# Mutations in an antibody Fv against a Leptospira TRL-like family protein

Target, a TRL-like family protein from Leptospira: METGLTATKEGFSCSISYLGLVAYGDASIEMAQRQGNIKEITSIELETYNFFGIYAKLCTVTRGN

Starting Fv, heavy chain (HC) and light chain (LC), each numbered sequentially: VH: QVQLVQSGAEVKKPGASVKVSCKAFGYTLTDYIIHWVRQAPGQGLEWVGWIITLIGFTNYAQKFQGRVTMTRDTSISTAYMELSRLRSDDTAVYYCARDNVNLAALDIWGQGTMVTVSS VL: DIQMTQSPSSVSASVGDRVTIACRASESITRFLNWYQQRPGKAPQLLIYAAKYLHSGVPSRFSGSGSGTDFTLTINSLQPEDFATYYCQQNYSSSVTFGGGTKLEIK

Predicted structure:
């Protein structure tokens, strides 16, 4: 019998910023959850990447069932 | 239906310029970055550059710096790539592709435009 | 620029085989590795993004793995429509690079 504590699905979504002036994408928890087709979230992780403020990525990873 | 439709094939002589168009259908051009990628006959994919369609900011591969210009006309939902001082090794299929930042990937590609440079 | 090295450059296989294609980055690109499929005479199509996520409509026989510098694409139970050229691509830096491609041919 599998418990609901172990994640079986993973979702992912990113946003990018250029020069702090223009941003593209949607790294919200909701978008990452939808991408992974996750009904119940068990964990959320944020990944950030910054290149001297010129170029930045933010990605959200969701895990759940 | 989301798609990118490119202008038709071009035959050019060395030293000339070519301007390829890429029209967006089914989505708002300024919501996405457009990349240009080329492929010489029998060869792999080579990145040329990208344009932030909202503000016109560009980034070109070093190999093309000084010879390529990427522009867009948001009123007709069209991106352009112009390559100048053409030479025979510029003969390739030129693709435009949409960067879907949510995926961090090129999710929609144009059909390609063959540019032939011959004497 | 970040160099992307694919191996092998070509592979012959039969329908039903398992095929693995490798891609190596010259420096860490974390998870930002995409795979594209290009059938003869067609534009490339997105197959896998961020190393392991299947793009919409991609069959589950495709899988991707890896992070950092070493990545693999695996095709389980090869089908006739899978004979194509496969490209890896990094989208870690603002300047994009592609691998040299792997041509998958029918034996």
């Amino acid at each position: 019998m599998e418990t609901g504590l172990t994640a079986t699905k993973e979702g992912f979504s990113c946003s990018i910023s250029y020069l702090g002036l223009v941003a593209y994408g949607d790294a919200s928890i909701e978008m990452a959850q939808r991408q992974g087709n996750i009904k119940e979230i068990t964990s959320i992780e944020l990944e950030t990447y910054n290149f001297f403020g010129i170029y930045a990525k933010l990605c959200t990873v969701t895990r759940g069932n | 239906q989301v798609q990118l439709v490119q202008s038709g094939a071009e035959v050019k002589k060395p030293g000339a310029s070519v301007k390829v168009s890429c029209k967006a259908f089914g989505y708002t051009l300024t919501d996405y970055i457009i990349h240009w990628v080329r492929q010489a006959p029998g060869q792999g994919l080579e990145w040329v550059g990208w344009i932030i369609t909202l503000i016109g900011f560009t980034n070109y591969a070093q190999k093309f710096q000084g010879r390529v210009t990427m522009t867009r006309d948001t009123s007709i939902s069209t991106a352009y790539m112009e390559l100048s001082r053409l030479r025979s090794d510029d003969t390739a299929v030129y693709y435009c592709a949409r960067d879907n930042v949510n995926l961090a990937a090129l999710d929609i590609w144009g059909q390609g435009t063959m540019v032939t440079v011959s004497s | 620029d970040i160099q992307m090295t694919q191996s092998p450059s070509s592979v012959s296989a039969s329908v039903g085989d398992r095929v693995t294609i490798a891609c190596r980055a010259s420096e860490s690109i974390t998870r930002f590795l995409n795979w594209y499929q290009q059938r003869p005479g067609k534009a490339p199509q997105l197959l896998i993004y961020a190393a392991k996520y299947l793009h919409s409509g991609v069959p589950s026989r495709f899988s991707g793995s890896g992070s950092g510098t070493d990545f693999t694409l695996t095709i389980n139970s090869l089908q006739p429509e899978d004979f194509a050229t496969y490209y890896c691509q990094q989208n870690y830096s603002s300047s994009v690079t592609f691998g040299g491609g792997t041509k998958l041919e029918i034996k």

All structures and binding effects described here were predicted by computation, and none was measured.

Mutant 1. HC I55→W with LC R31→K/K52→R left computed binding about level with the starting design, which remained the reference. In CDR-H2, the tryptophan lay against target L21 and A23 instead of V22. In CDR-L1, lysine lost the arginine's packing on target F12 and its salt bridge to E47. The new CDR-L2 arginine kept the salt bridge to target E10 but sat near the like-charged R63. Gains and losses may have cancelled.

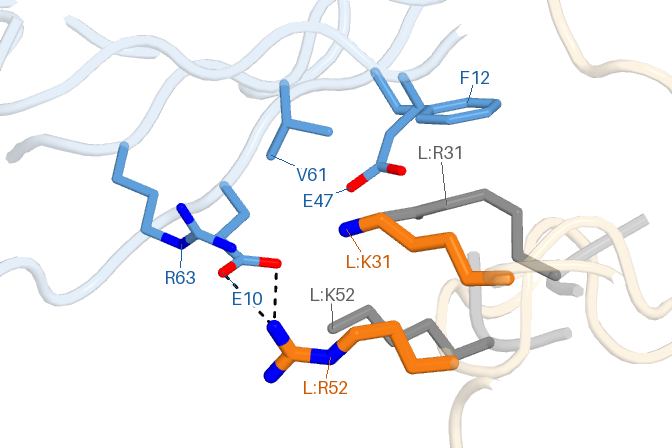
LC R31→K/K52→R near target E10, F12, E47 and R63, with old side chains gray, new ones orange and target residues blue. In every panel, a dashed line is a polar contact in that particular model; the text counts only contacts that most of the models share.

Mutant 2. HC I52→V/V101→W with LC R31→W was expected to reduce affinity. In the reference, HC I52 (CDR-H2) touched target Y18 and Y24, while HC V101 (CDR-H3) fitted against target S15, I16, Y24 and G25. The mutant could not be placed reliably on the target, so crowding by either tryptophan was only a possible explanation.

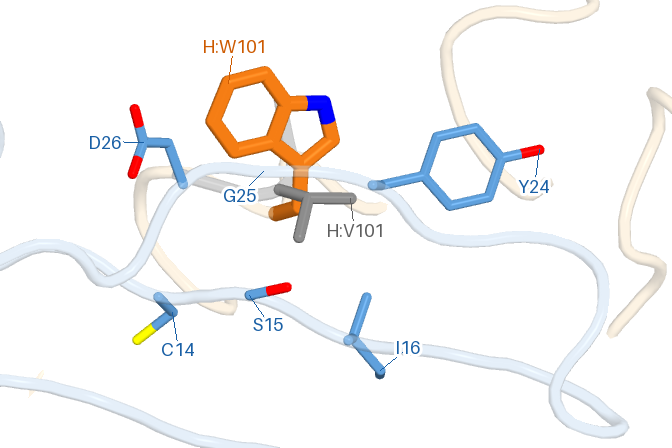
HC V101→W beside target S15, I16, Y24 and G25.

Mutant 3. With HC A104→S and LC Y53→L/S94→M, computed binding went up. The CDR-H3 serine formed a hydrogen bond to target K57, where alanine had made no steady contact. In CDR-L2, leucine gave up the tyrosine's hydrogen bond to target E10 but stayed against F12. In CDR-L3, the longer, nonpolar methionine reached target F51 as well as Y55. The added contacts plausibly outweighed the losses, which included the salt bridge from LC R31 to target E47, but no single mutation could be credited. This mutant became the reference.

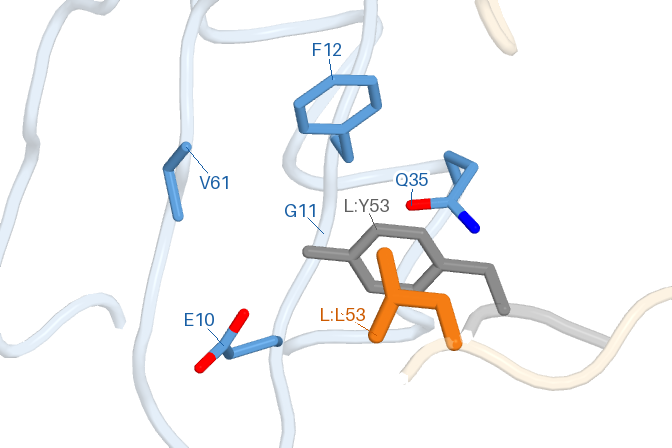
LC Y53→L beside target E10, F12 and Q35.

Mutant 4. The predicted effect of HC V101→L with LC Y49→F was negative. Leucine still touched target I16 and Y24 but no longer S15 or G25, suggesting that the compact valine fitted this surface better. In the LC framework, phenylalanine kept the packing on target F12 and Q35 but lacked the hydroxyl for the hydrogen bond to Q35. Either loss could have mattered.

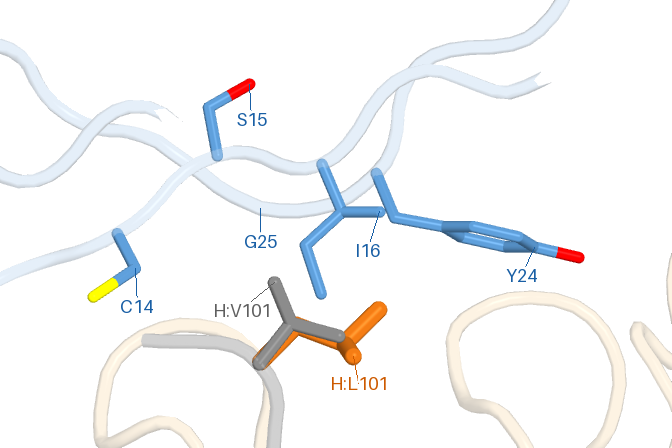
HC V101→L with target S15, I16, Y24 and G25.

Mutant 5. HC V101→L combined with LC R31→K/F32→L lowered computed binding. In the reference, these neighboring CDR-L1 residues both contacted target F12 and E47, and LC R31 also formed a salt bridge to target E10. No dependable bound structure emerged for the mutant, leaving the fate of those contacts unknown.

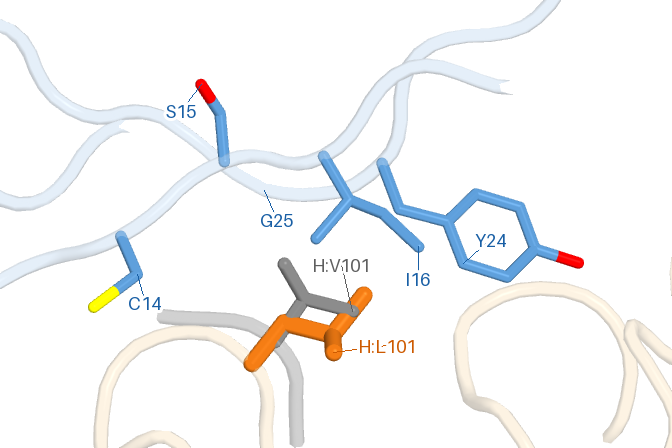
HC V101→L near target C14, S15, I16 and Y24.

Mutant 6. For HC N102→M with LC R31→Y, computed binding went down. In CDR-H3, methionine preserved the main-chain hydrogen bond with target C14 and touched G25 and M31, but lost the asparagine's hydrogen bond to the target D26 backbone. The LC tyrosine traded the salt bridge to target E10 for a hydrogen bond to E45. The new contacts apparently did not repay the polar interactions they replaced.

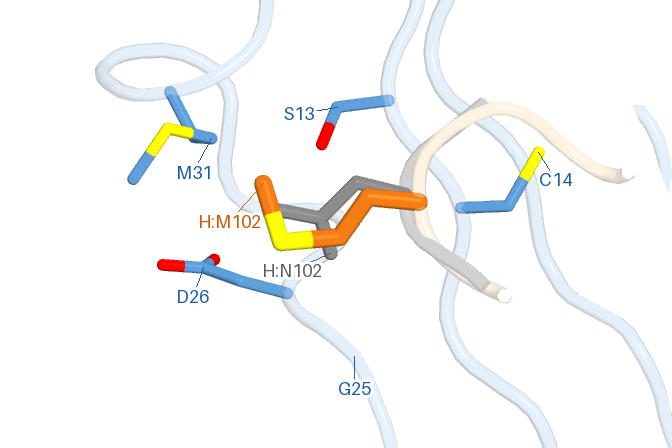
HC N102→M among target C14, G25, D26 and M31.

Mutant 7. LC N91→E/S93→P, both in CDR-L3, made little difference to predicted affinity and were not kept. Proline rested on target Y49 as serine had. Glutamate only grazed target K57, losing the asparagine's backbone hydrogen bond and forming no salt bridge despite the opposite charges. The contacts did not show why that loss was tolerated.

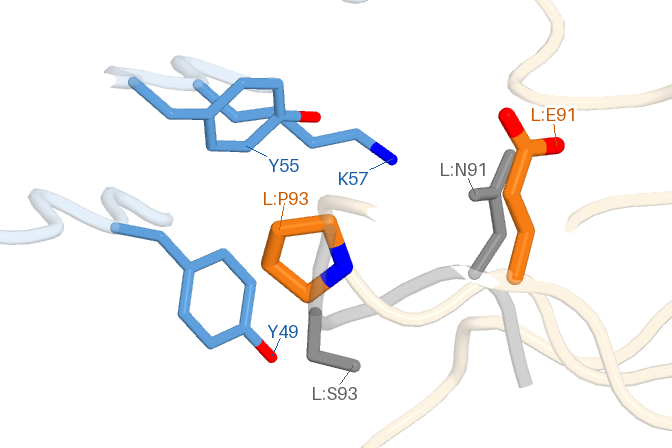
LC N91→E/S93→P beside target Y49, Y55 and K57.

Mutant 8. HC V101→M, on its own, was expected to reduce affinity. The modelled complex was too uncertain for its contacts to be read, but here the result belonged to a single mutation. Together with the leucine and tryptophan mutants, it suggested that the site formed by target S15, I16, Y24 and G25 suited a short, branched side chain better than a larger one.

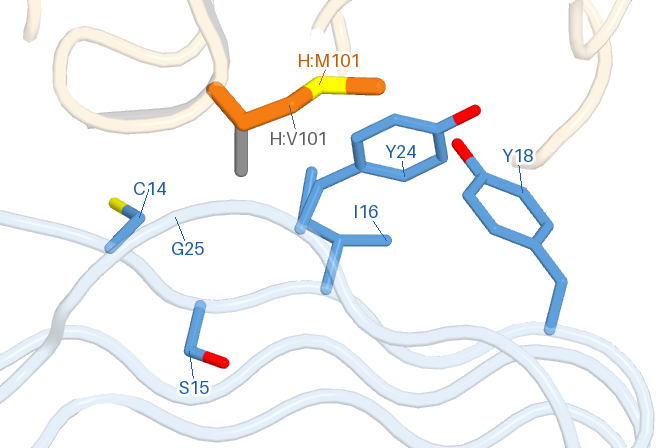
HC V101→M near target S15, I16, Y24 and G25.

Mutant 9. LC F32→L/S93→T had a positive predicted effect. The smaller CDR-L1 leucine stayed against target F12 and C59 while withdrawing from E47 and K57. Threonine, like serine, lay on target Y49. With no contact gained, the reason was unclear, although moving an aromatic ring away from charged residues may have helped. Both mutations entered the reference.

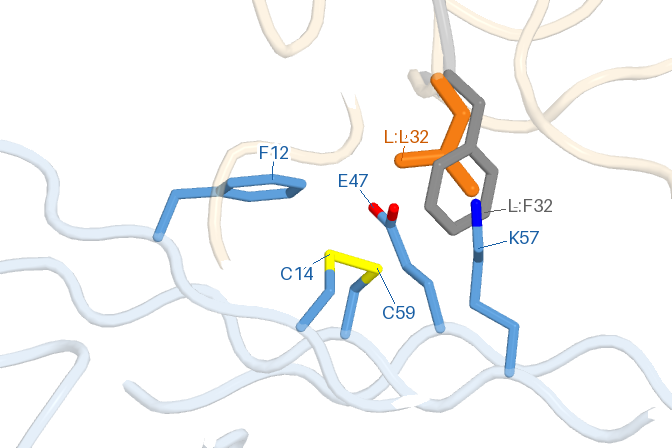
LC F32→L among target F12, E47, K57 and C59.

Mutant 10. HC T30→V/I33→V/S104→K sent computed binding sharply down. In CDR-H1, HC V30 kept the backbone hydrogen bond to target Y24, and HC V33 touched target Y18 as well as Y24. The CDR-H3 lysine lost the serine's hydrogen bond to target K57 and instead pressed against target C14, I16 and K57. Placing one positive charge by another was a plausible cause, though the lysine was not tested alone.

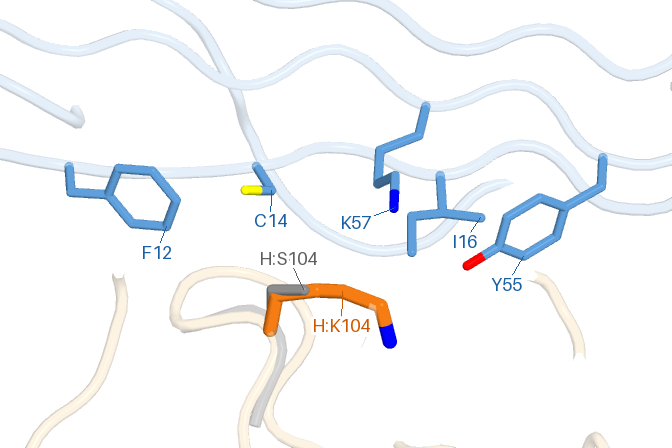
HC S104→K beside target C14, I16 and K57.

Mutant 11. HC I55→Y was expected to enhance affinity. The CDR-H2 tyrosine packed against target V22, as isoleucine had, and nearby HC F57 gained contact with the same residue. The loop may have settled more closely onto this nonpolar patch. Size alone seemed an incomplete explanation, since tryptophan had brought no net gain among the mutations of mutant 1. The tyrosine was carried forward in the reference.

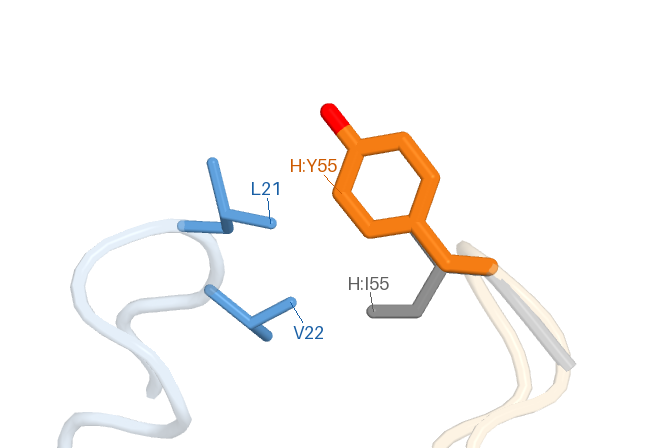
HC I55→Y beside target L21 and V22.

Mutant 12. HC I33→P/I52→M with LC T93→S raised computed binding. Proline kept the contact with target Y24 but not I16. Methionine retained the isoleucine's packing on target Y18, V22 and Y24 and extended to target Y55, perhaps because its flexible chain could follow this aromatic surface. Hydrogen bonding to target Y24 shifted from HC T30 to HC T53, and the restored LC serine still touched target Y49. The contributions could not be separated, and the whole mutant became the reference.

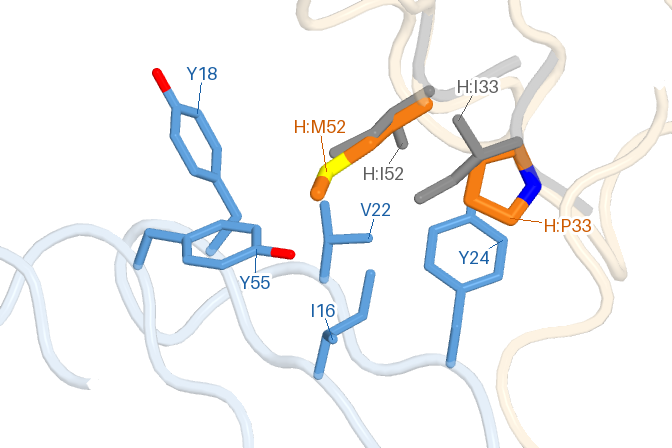
HC I33→P/I52→M with target I16, Y18, V22, Y24 and Y55.

Mutant 13. For HC T30→S with LC L32→F/Y92→N, the predicted effect was negative. HC residue 30 made only marginal contact with target Y24 in either form. The LC phenylalanine again reached target E47 and K57, while the short CDR-L3 asparagine lost most of the tyrosine's packing on target Y49. LC T30 also lost a hydrogen bond to target E47. Either LC mutation could have been responsible.

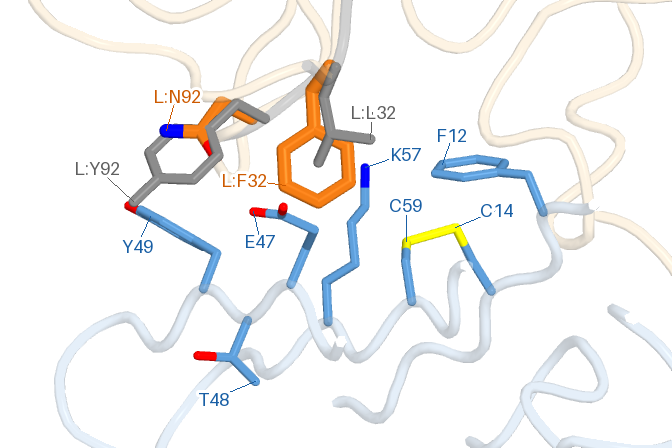
LC L32→F/Y92→N near target F12, E47, Y49 and K57.

Mutant 14. HC W50→F with LC N91→E brought computed binding down. The CDR-H2 tryptophan had spanned target Y18 and Y55, whereas phenylalanine merely brushed the latter, and HC F57 lost contact with target L19. This time the LC glutamate kept the backbone hydrogen bond to target K57, so the smaller ring seemed the likelier cause.

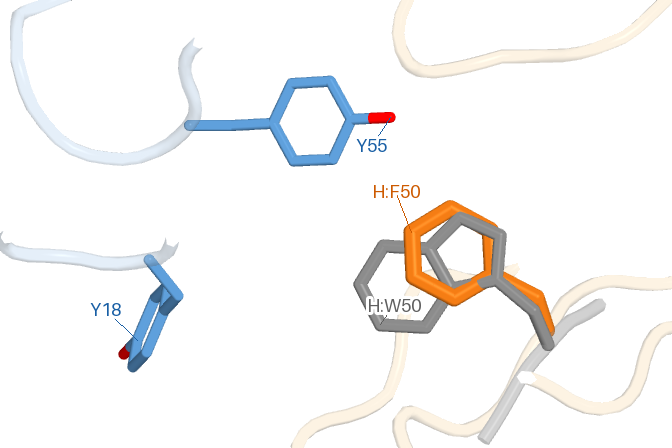
HC W50→F beside target Y18 and Y55.

Mutant 15. HC M52→I/Y55→I/N102→T was expected to reduce affinity greatly. The returns to isoleucine cost HC residue 52 its contact with target Y55, and HC residue 55 its contact with target L21. Threonine kept the hydrogen bonds to target C14 and D26 and added packing on S13 and M31. Undoing the earlier CDR-H2 mutations probably contributed, but the contacts did not fully account for so large a drop.

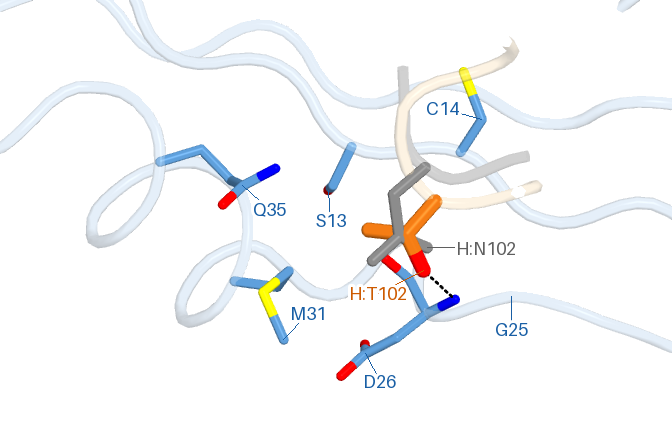
HC N102→T among target S13, C14, D26 and M31.

Mutant 16. HC Y55→F/S104→D had a negative predicted effect. Without the hydroxyl, the CDR-H2 ring moved from target L21 and V22 to A23. Aspartate formed a salt bridge with target K57 but also lay against F12 and C14, where burying a charge may have been costly. LC Y49 lost its hydrogen bond to target Q35 as well. The new charge pair apparently did not offset these changes.

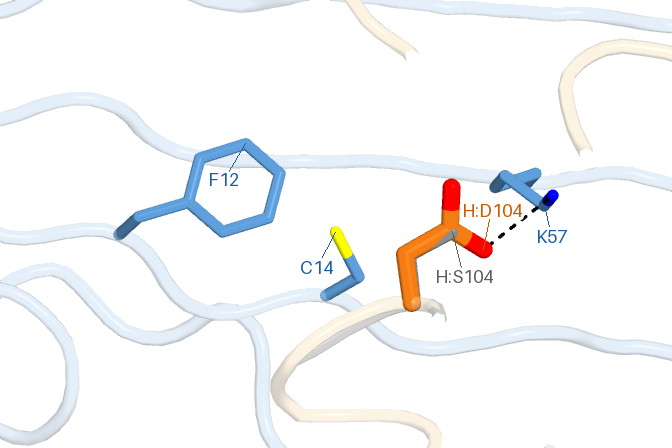
HC S104→D beside target F12, C14 and K57.

The best design overall was mutant 12, with computed binding far above that of the start. It carried HC I33→P/I52→M/I55→Y/A104→S and LC F32→L/Y53→L/S94→M, and its interface was modelled with confidence.

Final sequence: VH: QVQLVQSGAEVKKPGASVKVSCKAFGYTLTDYPIHWVRQAPGQGLEWVGWIMTLYGFTNYAQKFQGRVTMTRDTSISTAYMELSRLRSDDTAVYYCARDNVNLSALDIWGQGTMVTVSS VL: DIQMTQSPSSVSASVGDRVTIACRASESITRLLNWYQQRPGKAPQLLIYAAKLLHSGVPSRFSGSGSGTDFTLTINSLQPEDFATYYCQQNYSMSVTFGGGTKLEIK

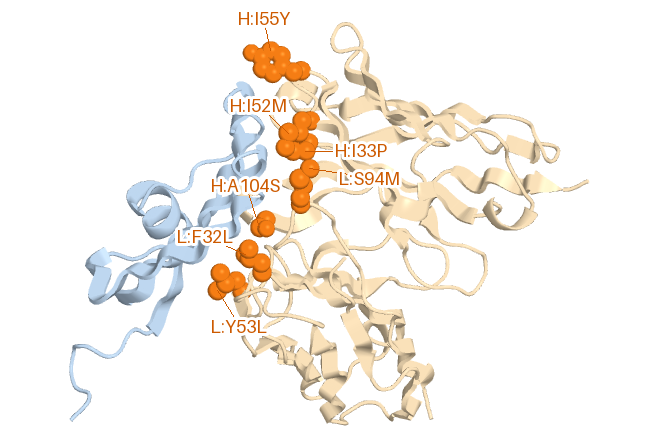
The whole final complex, with the target pale blue, the binder pale orange and side chains that differ from the start as orange spheres.

The predictions favored broad nonpolar coverage of target Y18, L19, L21, V22, Y24 and Y55, supplied by large rings at HC W50, Y55 and F57 and a flexible chain at HC M52. In CDR-H3 they favored compact residues: HC V101 against target I16 and Y24, HC N102 hydrogen-bonded to the target backbone at C14 and D26, and a neutral HC S104 bonded to target K57. On the LC they favored leucines at 32 and 53 against target F12, an aromatic residue at 92 against target Y49, and methionine at 94 reaching target F51 and Y55. Salt bridges from LC R31 and K52 to target E10, and a hydrogen bond from LC Y49 to target Q35, accompanied this packing.

The predictions disfavored mutants with a larger residue at HC 101, a charge of either sign at HC 104, or a smaller side chain at HC 50 or LC 92. Only HC I55→Y and HC V101→M were tested alone, so the other preferences remained inferences from combined mutations.